User: The target is the polymer-forming protein from Azospirillaceae.

Target sequence: MPTNDMRKLIVGREISLSGEIAACDILVVEGTVEAKLREGRAIEVTDSGLFKGSVEIDEADIGGRFEGDISVRGTLRVRSTGRIQGNIRYGVLEVEQGGLLVGTIETLTGESRARPVKEVEAVVATGTEE

Starting binder: NYFDEENVLTLKLNVKAKTSDPRRALRALYRTFEDFEESPEKGEDGVLRLDVNMTLASGKTYDFTAYAYKEDGKFKFEIDEDSELYKELNQ

Predicted starting complex, target first:
Amino acid sequence: MPTNDMRKLIVGREISLSGEIAACDILVVEGTVEAKLREGRAIEVTDSGLFKGSVEIDEADIGGRFEGDISVRGTLRVRSTGRIQGNIRYGVLEVEQGGLLVGTIETLTGESRARPVKEVEAVVATGTEE
Amino acid sequence: NYFDEENVLTLKLNVKAKTSDPRRALRALYRTFEDFEESPEKGEDGVLRLDVNMTLASGKTYDFTAYAYKEDGKFKFEIDEDSELYKELNQ
């Protein structure tokens, strides 16, 4: 859908933001954001970016690091450089070769039957893994 | 404040900058919001108010209000003229 009136934030590499960003529709994270994002439409975390917190959103494209809770009503795309650690829920999951998801993983369509995919051992914080 | 309340959105932000230069830090914040409103040709008159606590790499902090908006199709980003930050940048 065209986004003529969409509110877009692009957090560059030079800053870290925390606070109230629930008012944006599109969030692009090249730097660091610590927040709760609800009712947004799209989030992109580029390969330099880090998001910490929780996200409820229509679409997500993760090329950097995400730590926390992510719930994507539509498509969650994890790029080859993408790293997600935490509680992960999605409508459709697309993972490029090399993308990494650690933690509880389940689909939204199986909400009452869904179990945590597995309890996984903690991975190295912020570090590379496997 | 000349902005209509119905056209003002307020965000409360904590910013940590990776520089000790307040001008560079403010420029990074400016760029964060440069595309906040898509700029249709008809000219939006909405205003984004930011209540900011900004900490530089040196540990120096600033509290200020910033306003982001479009005027004649051009993005404007203005900070409160009474703030310590404004006075330092306009010396």

Reply: All structures and binding effects here are computed estimates that only experiments could confirm.

User: Is complex formation predicted to be favoured or disfavoured by the binder edits Val15 to Ser and Phe36 to Trp?

Reply: Strongly disfavoured. In the starting design, Val15 on the first strand rests against target Ile15, while Phe36 on the first helix contacts target Arg7 and Leu9 and shares a backbone hydrogen bond with Lys8. The variant has no reliable bound structure. Serine's polarity or tryptophan's bulk could be responsible.

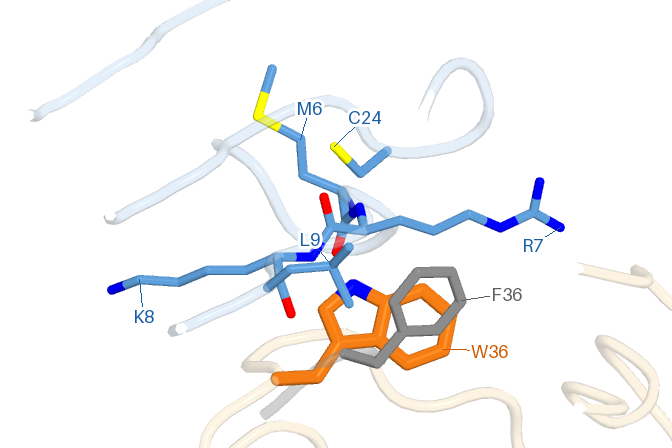
Phe36 to Trp, overlaid on the earlier pose near target Arg7, Lys8 and Leu9, with the old side chain gray, the new one orange and target residues blue. These views use one predicted model apiece and draw its polar contacts as dashes; the text follows the consensus of the predictions, so the two can differ.

User: Is the variant with Leu11 to Ile and Asp35 to Ala a stronger binder?

Reply: No, it is predicted to be far weaker. Leu11 on the strand only grazes target Glu20 and Ala23, and Asp35 on the helix lies against target Ile10. The variant cannot be placed with confidence, and these modest contacts don't explain why.

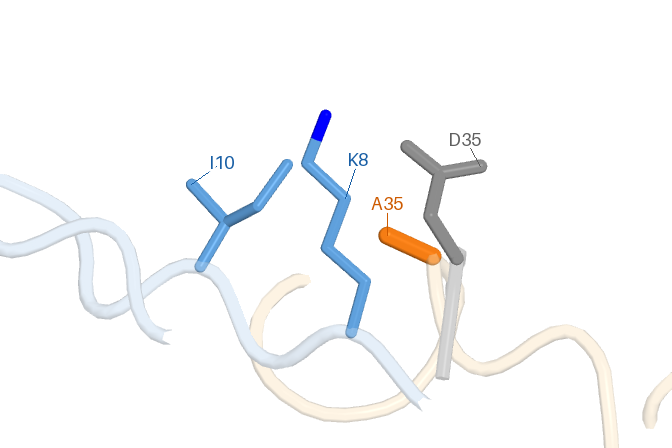
Asp35 to Ala, with target Lys8 and Ile10.

User: If we make Leu11 to Met and Ser39 to Ala, do we lose affinity?

Reply: No, we are predicted to gain it, and this becomes the working design. Met11 settles against target Ala22, perhaps because its longer, flexible side chain reaches further than leucine. Position 39 makes no lasting contact either way, but alanine may steady the helix, so the credit cannot be assigned.

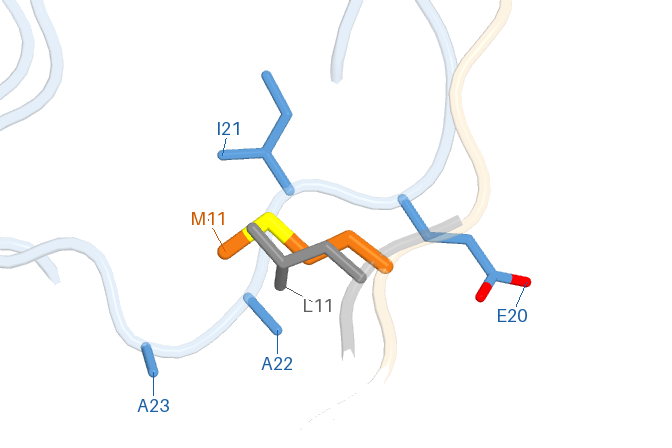
Leu11 to Met, with target Glu20, Ile21, Ala22 and Ala23.

User: Which direction does binding move with Leu13 to His and Arg24 to Gln?

Reply: Sharply downward, in the prediction. Leu13 on the strand meets target Leu17, and Arg24 on the helix forms a salt bridge with target Glu14. The variant has no dependable pose. Histidine makes a hydrophobic contact more polar and glutamine removes a charge, so either could hurt.

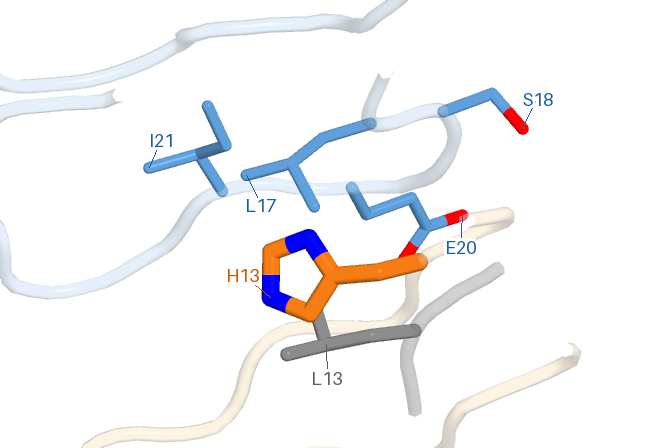
Leu13 to His, with target Leu17, Ser18, Glu20 and Ile21.

User: Does Val15 to Arg favour or disfavour the complex?

Reply: It is predicted to disfavour it heavily, leaving no convincing bound structure. This lone edit implicates position 15 directly. Valine suits a strand and offers target Ile15 a compact hydrophobic partner, which a long, charged arginine probably cannot replace.

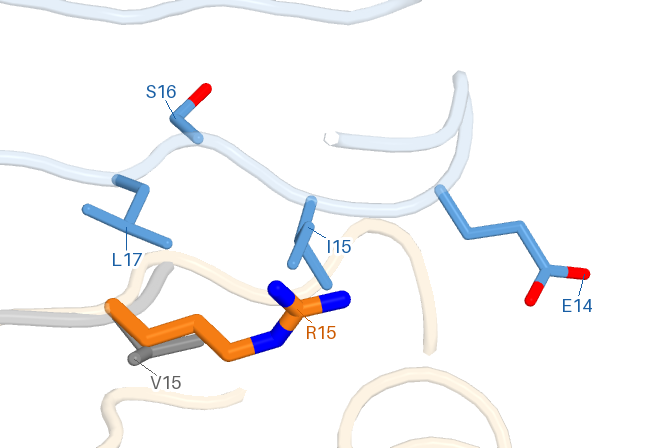
Val15 to Arg, overlaid on the earlier pose near target Glu14, Ile15, Ser16 and Leu17.

User: Do Leu9 to Gln and Leu13 to Tyr make a stronger binder?

Reply: No, a much weaker one is expected. On the binder's strand, Gln9 trades light contact with target Ala22 and Ala23 for a hydrogen bond to Arg7. Tyr13 still meets target Leu17, but neighbouring Lys12 loses its backbone hydrogen bond with target Glu20, suggesting that the strand pairing loosens.

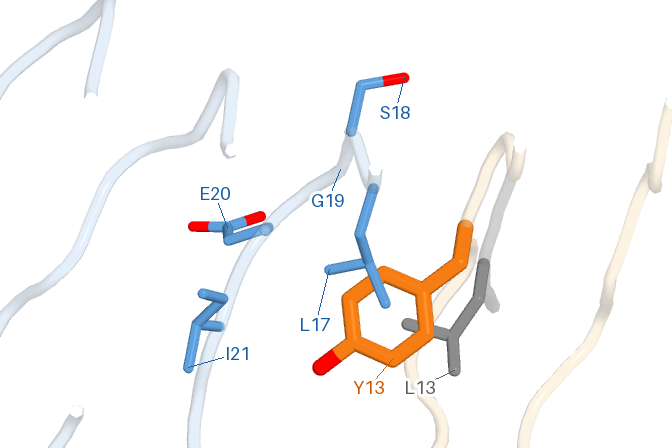
Leu13 to Tyr, with target Leu17, Gly19 and Glu20.

User: If we make Val15 to Tyr and Glu37 to Asn, does affinity suffer?

Reply: Yes, predicted affinity falls steeply. Val15 contacts target Ile15, and Glu37 on the helix contacts target Asn4, but the variant has no trustworthy pose. Although Asn37 may contribute, the serine, arginine and tyrosine variants together suggest that position 15 needs something compact and nonpolar.

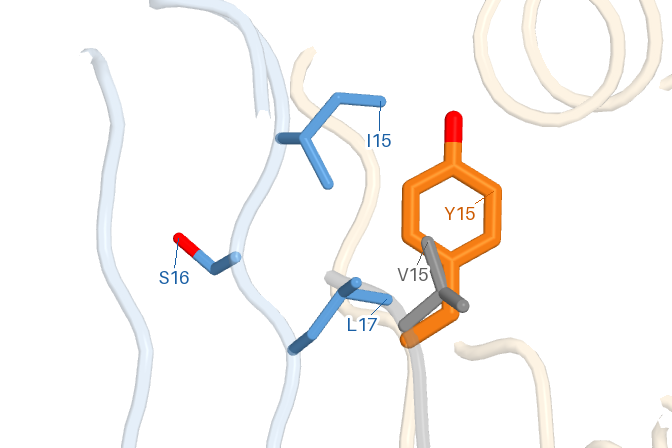
Val15 to Tyr, with target Ile15, Ser16 and Leu17.

User: Where does binding go with Ala28 to Thr and Glu38 to Leu?

Reply: Downward, by the computed estimate. Ala28 on the helix only brushes target Glu14 and Ile15, whereas threonine hydrogen-bonds to the first and presses against the second. Leu38 sheds a like-charge encounter with target Asp5, along with contacts to Asp5 and Arg7. Binder Phe36 gains contact with target Lys8, but Thr32 loses its backbone hydrogen bond with target Ile10, which may outweigh the gains.

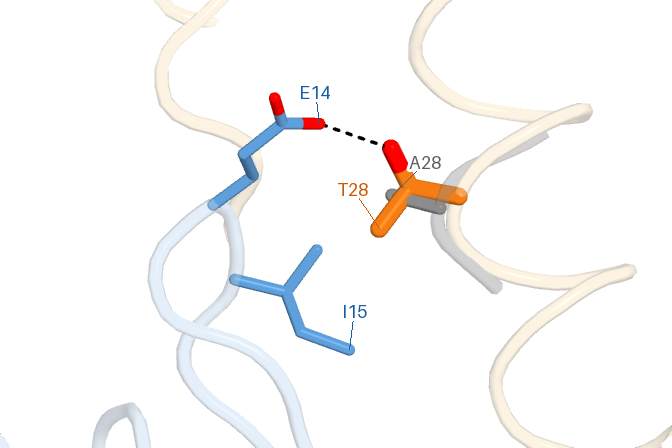
Ala28 to Thr, with target Glu14 and Ile15.

User: Is complex formation favoured by Leu13 to Tyr with Lys18 to Arg?

Reply: No, it is strongly disfavoured in the model. Arg18, in a loop, keeps lysine's hydrogen bonds to the backbone of target Arg13 and Glu14. Tyr13 touches target Gly19 as well as Leu17, and the bond between binder Lys12 and target Glu20 disappears again. Both Tyr13 variants share that loss, suggesting that the ring pushes the strands apart.

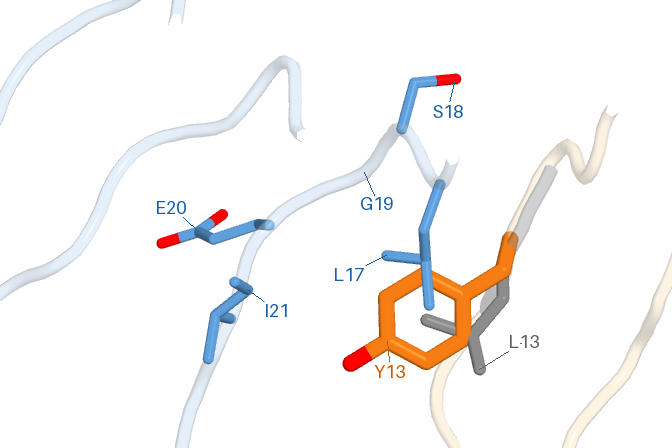
Leu13 to Tyr, with target Leu17, Ser18, Gly19 and Glu20.

User: Is the variant with Asn1 to Gly and Leu9 to Lys a stronger binder?

Reply: No, it is modelled as weaker. Position 1 makes no lasting contact before or after. Lys9 rests against target Ala23 but brings a positive charge near target Arg7. That repulsion is a plausible cause, and a new contact between binder Glu38 and target Asn4 doesn't compensate.

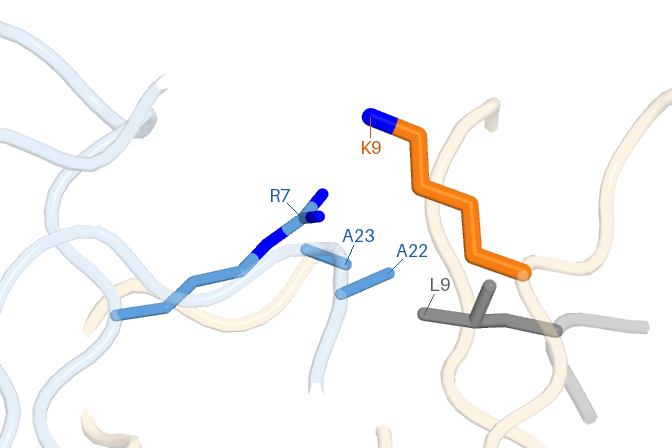
Leu9 to Lys, with target Arg7, Ala22 and Ala23.

User: Do we lose affinity with Leu26 to Val and Glu37 to Ala?

Reply: No, predicted affinity rises, and both edits enter the working design. Helix position 26 has no steady target contact as either residue, and Ala37 gives up glutamate's contact with target Asn4. The contacts don't explain the gain, which might arise within the binder's own fold.

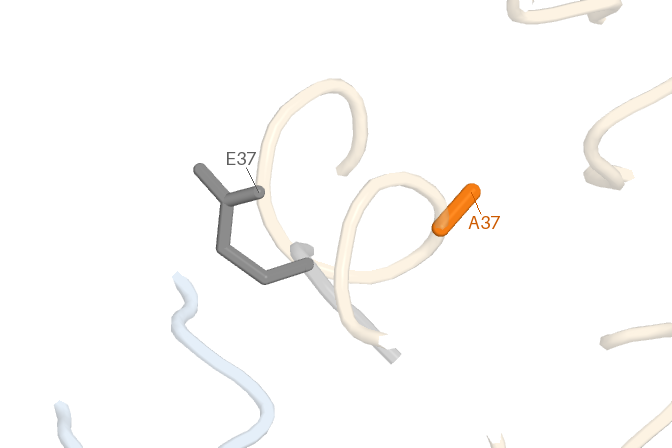
Glu37 to Ala, with the old binder overlaid on the new pose and no target residue near enough to draw.

User: Which way does binding move with Leu13 to Ile and Lys16 to Arg?

Reply: Predicted binding stays about flat, so the working design is unchanged. Ile13 keeps the contact with target Leu17, consistent with a preference for an aliphatic side chain of this size. Arg16 keeps the backbone hydrogen bond with target Ser16, which needs no particular side chain.

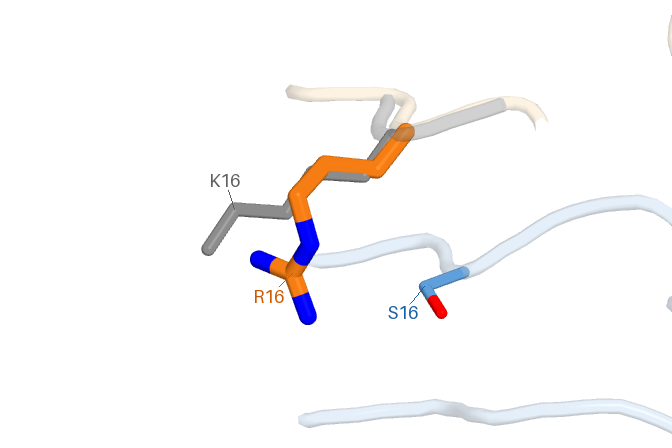
Lys16 to Arg, with target Ser16.

User: Is the complex favoured or disfavoured by Leu9 to His and Phe33 to His?

Reply: The prediction strongly disfavours it. Binder Leu9 currently lies against target Ala22, and Phe33 on the helix covers the target's own Leu9. With both histidines, no reliable pose emerges, possibly because two nonpolar contacts become more polar at once.

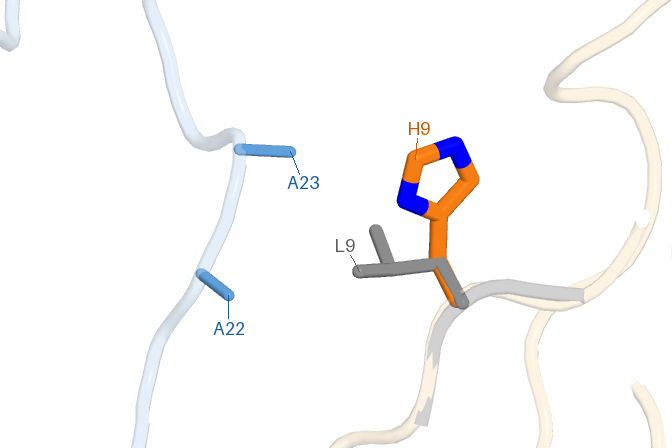
Leu9 to His, overlaid on the earlier pose near target Ala22 and Ala23.

User: Do Met11 to Leu and Lys18 to Met give a stronger binder?

Reply: No, the prediction is far weaker. Leu11 only skims target Glu20 and Ala22, and binder Leu9 loses its Ala22 contact. Met18 keeps the backbone pairing with target Glu14 but has no amino group to hydrogen-bond with the backbone of Arg13. Both ends of the strand lose contacts, so neither edit can be singled out.

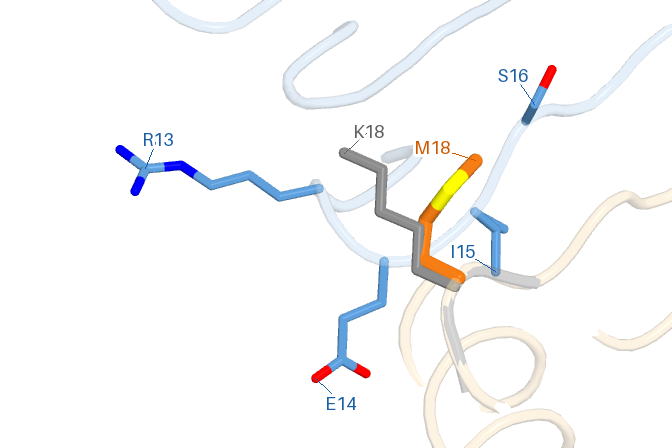
Lys18 to Met, with target Arg13, Glu14, Ile15 and Ser16.

User: If we make Lys18 to Ala and Phe33 to Glu, do we lose affinity?

Reply: Yes, computed affinity drops greatly, and no credible pose remains. Alanine cannot reproduce lysine's reach to the backbone of target Arg13, and glutamate puts a charge where phenylalanine covers hydrophobic target Leu9. Either could be costly.

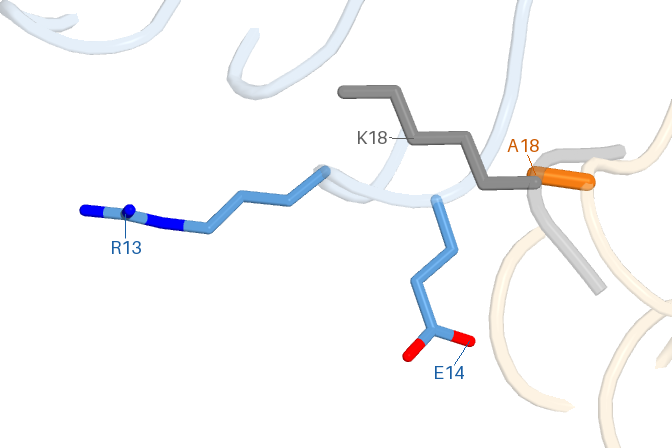
Lys18 to Ala, with target Arg13 and Glu14.

User: Which direction does binding move with Asp35 to Pro?

Reply: Essentially nowhere in the prediction, and the edit is not kept. Aspartate just grazes target Lys8 and Ile10, while proline sits more closely against both. Its tendency to disturb helices may offset that closer fit.

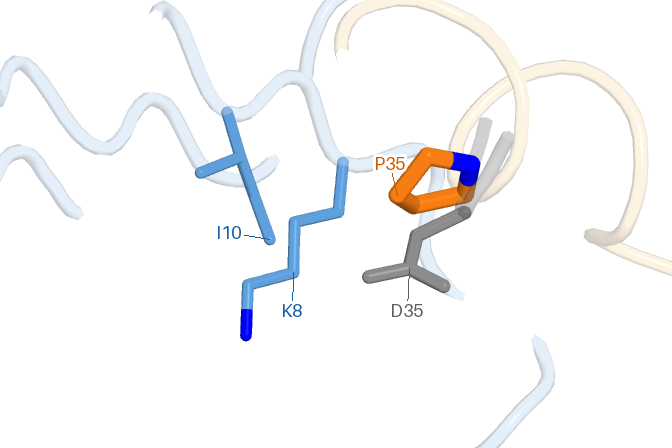
Asp35 to Pro, with target Lys8 and Ile10.

User: Do Arg24 to Gly and Phe33 to Trp favour or disfavour the complex?

Reply: They are predicted to disfavour it strongly. Gly24 loses the salt bridge with target Glu14 and may also loosen the helix. Trp33 still contacts target Leu9, so position 24 is the likelier cause, though the larger ring is not cleared.

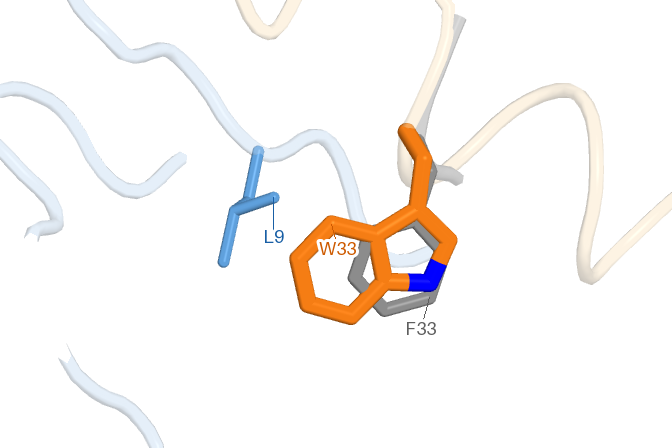
Phe33 to Trp, with target Leu9.

User: Is the Pro40 to Leu variant a stronger binder?

Reply: Yes, it is predicted to be stronger and becomes the working design. Pro40 on the helix lightly touches target Asn4, Asp5 and Arg7, and leucine only brushes Arg7. Elsewhere, binder Tyr2 gains contacts with target Ala22 and Ala23 and a hydrogen bond to Glu39, while Met11 leaves Ala22. The benefit seems indirect, perhaps because removing proline lets the binder settle differently.

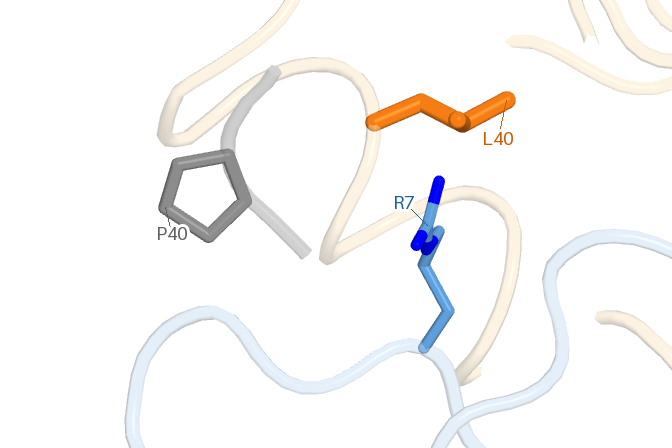
Pro40 to Leu, with the old binder overlaid on the new pose near target Arg7.

User: If we make Asp35 to Pro and Lys70 to Met, do we lose affinity?

Reply: No, predicted affinity is roughly kept, and the working design stands. Pro35 replaces faint contacts with target Met6, Lys8 and Ile10 with a firmer one to Lys8, and binder Thr32 gains a hydrogen bond to the backbone of target Ile10. Position 70, on the third strand, has no steady contact either way. Closer contact again brings no clear benefit.

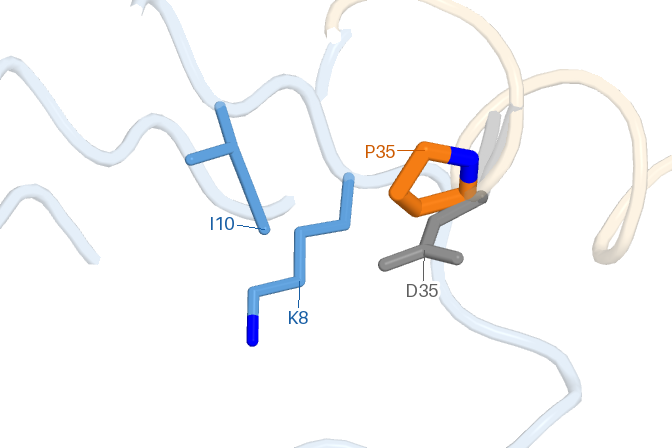
Asp35 to Pro, with target Lys8 and Ile10.

User: Which design is best overall, and what does this target want?

Reply: The best carries Leu11 to Met, Leu26 to Val, Glu37 to Ala, Ser39 to Ala and Pro40 to Leu. It is predicted to bind far better than the starting design, with a confidently modelled interface.

Final binder: NYFDEENVLTMKLNVKAKTSDPRRAVRALYRTFEDFAEALEKGEDGVLRLDVNMTLASGKTYDFTAYAYKEDGKFKFEIDEDSELYKELNQ

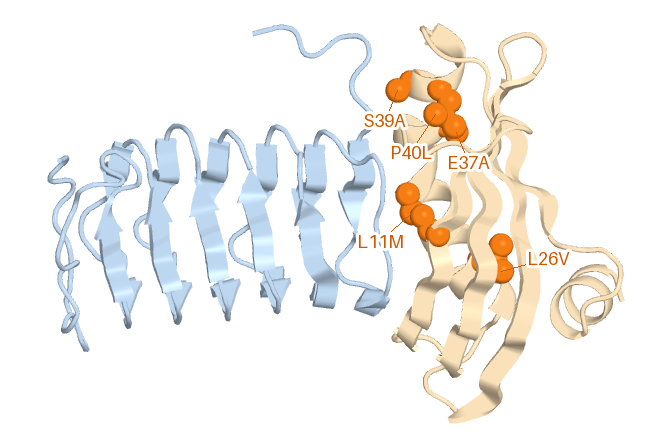
The whole final complex, with the target pale blue, the binder pale orange and side chains that differ from the start as orange spheres.

The predictions favour an intact ladder of backbone hydrogen bonds, from binder Lys12, Asn14, Lys16 and Lys18 to target Glu20, Ser18, Ser16 and Glu14 respectively. Binder Thr32 and Phe36 add bonds to target Ile10 and Lys8.

Around these, they favour hydrophobic side chains of the right size: valine at 15 against target Ile15, leucine or isoleucine at 13 against Leu17, and leucine at 9 near Ala23. Binder Phe33 covers target Leu9 and Leu17, Phe36 spans target Arg7 to Leu9 plus Ala23 and Cys24, and Tyr2 reaches target Ala22, Ala23 and Glu39. Lys18's hydrogen bond to the target's Arg13 backbone looks worth keeping. So may Arg24, although its salt bridge is not among the final contacts.

The predictions argue against polar, charged or bulky replacements at binder positions 9, 13 and 15, and against losing the ring at 33 or making it polar, though only Val15 to Arg is isolated among these. They favour preserving the core and adjusting its margins, as with leucine in place of Pro40, and they do not reward extra contacts that come at the cost of backbone pairing.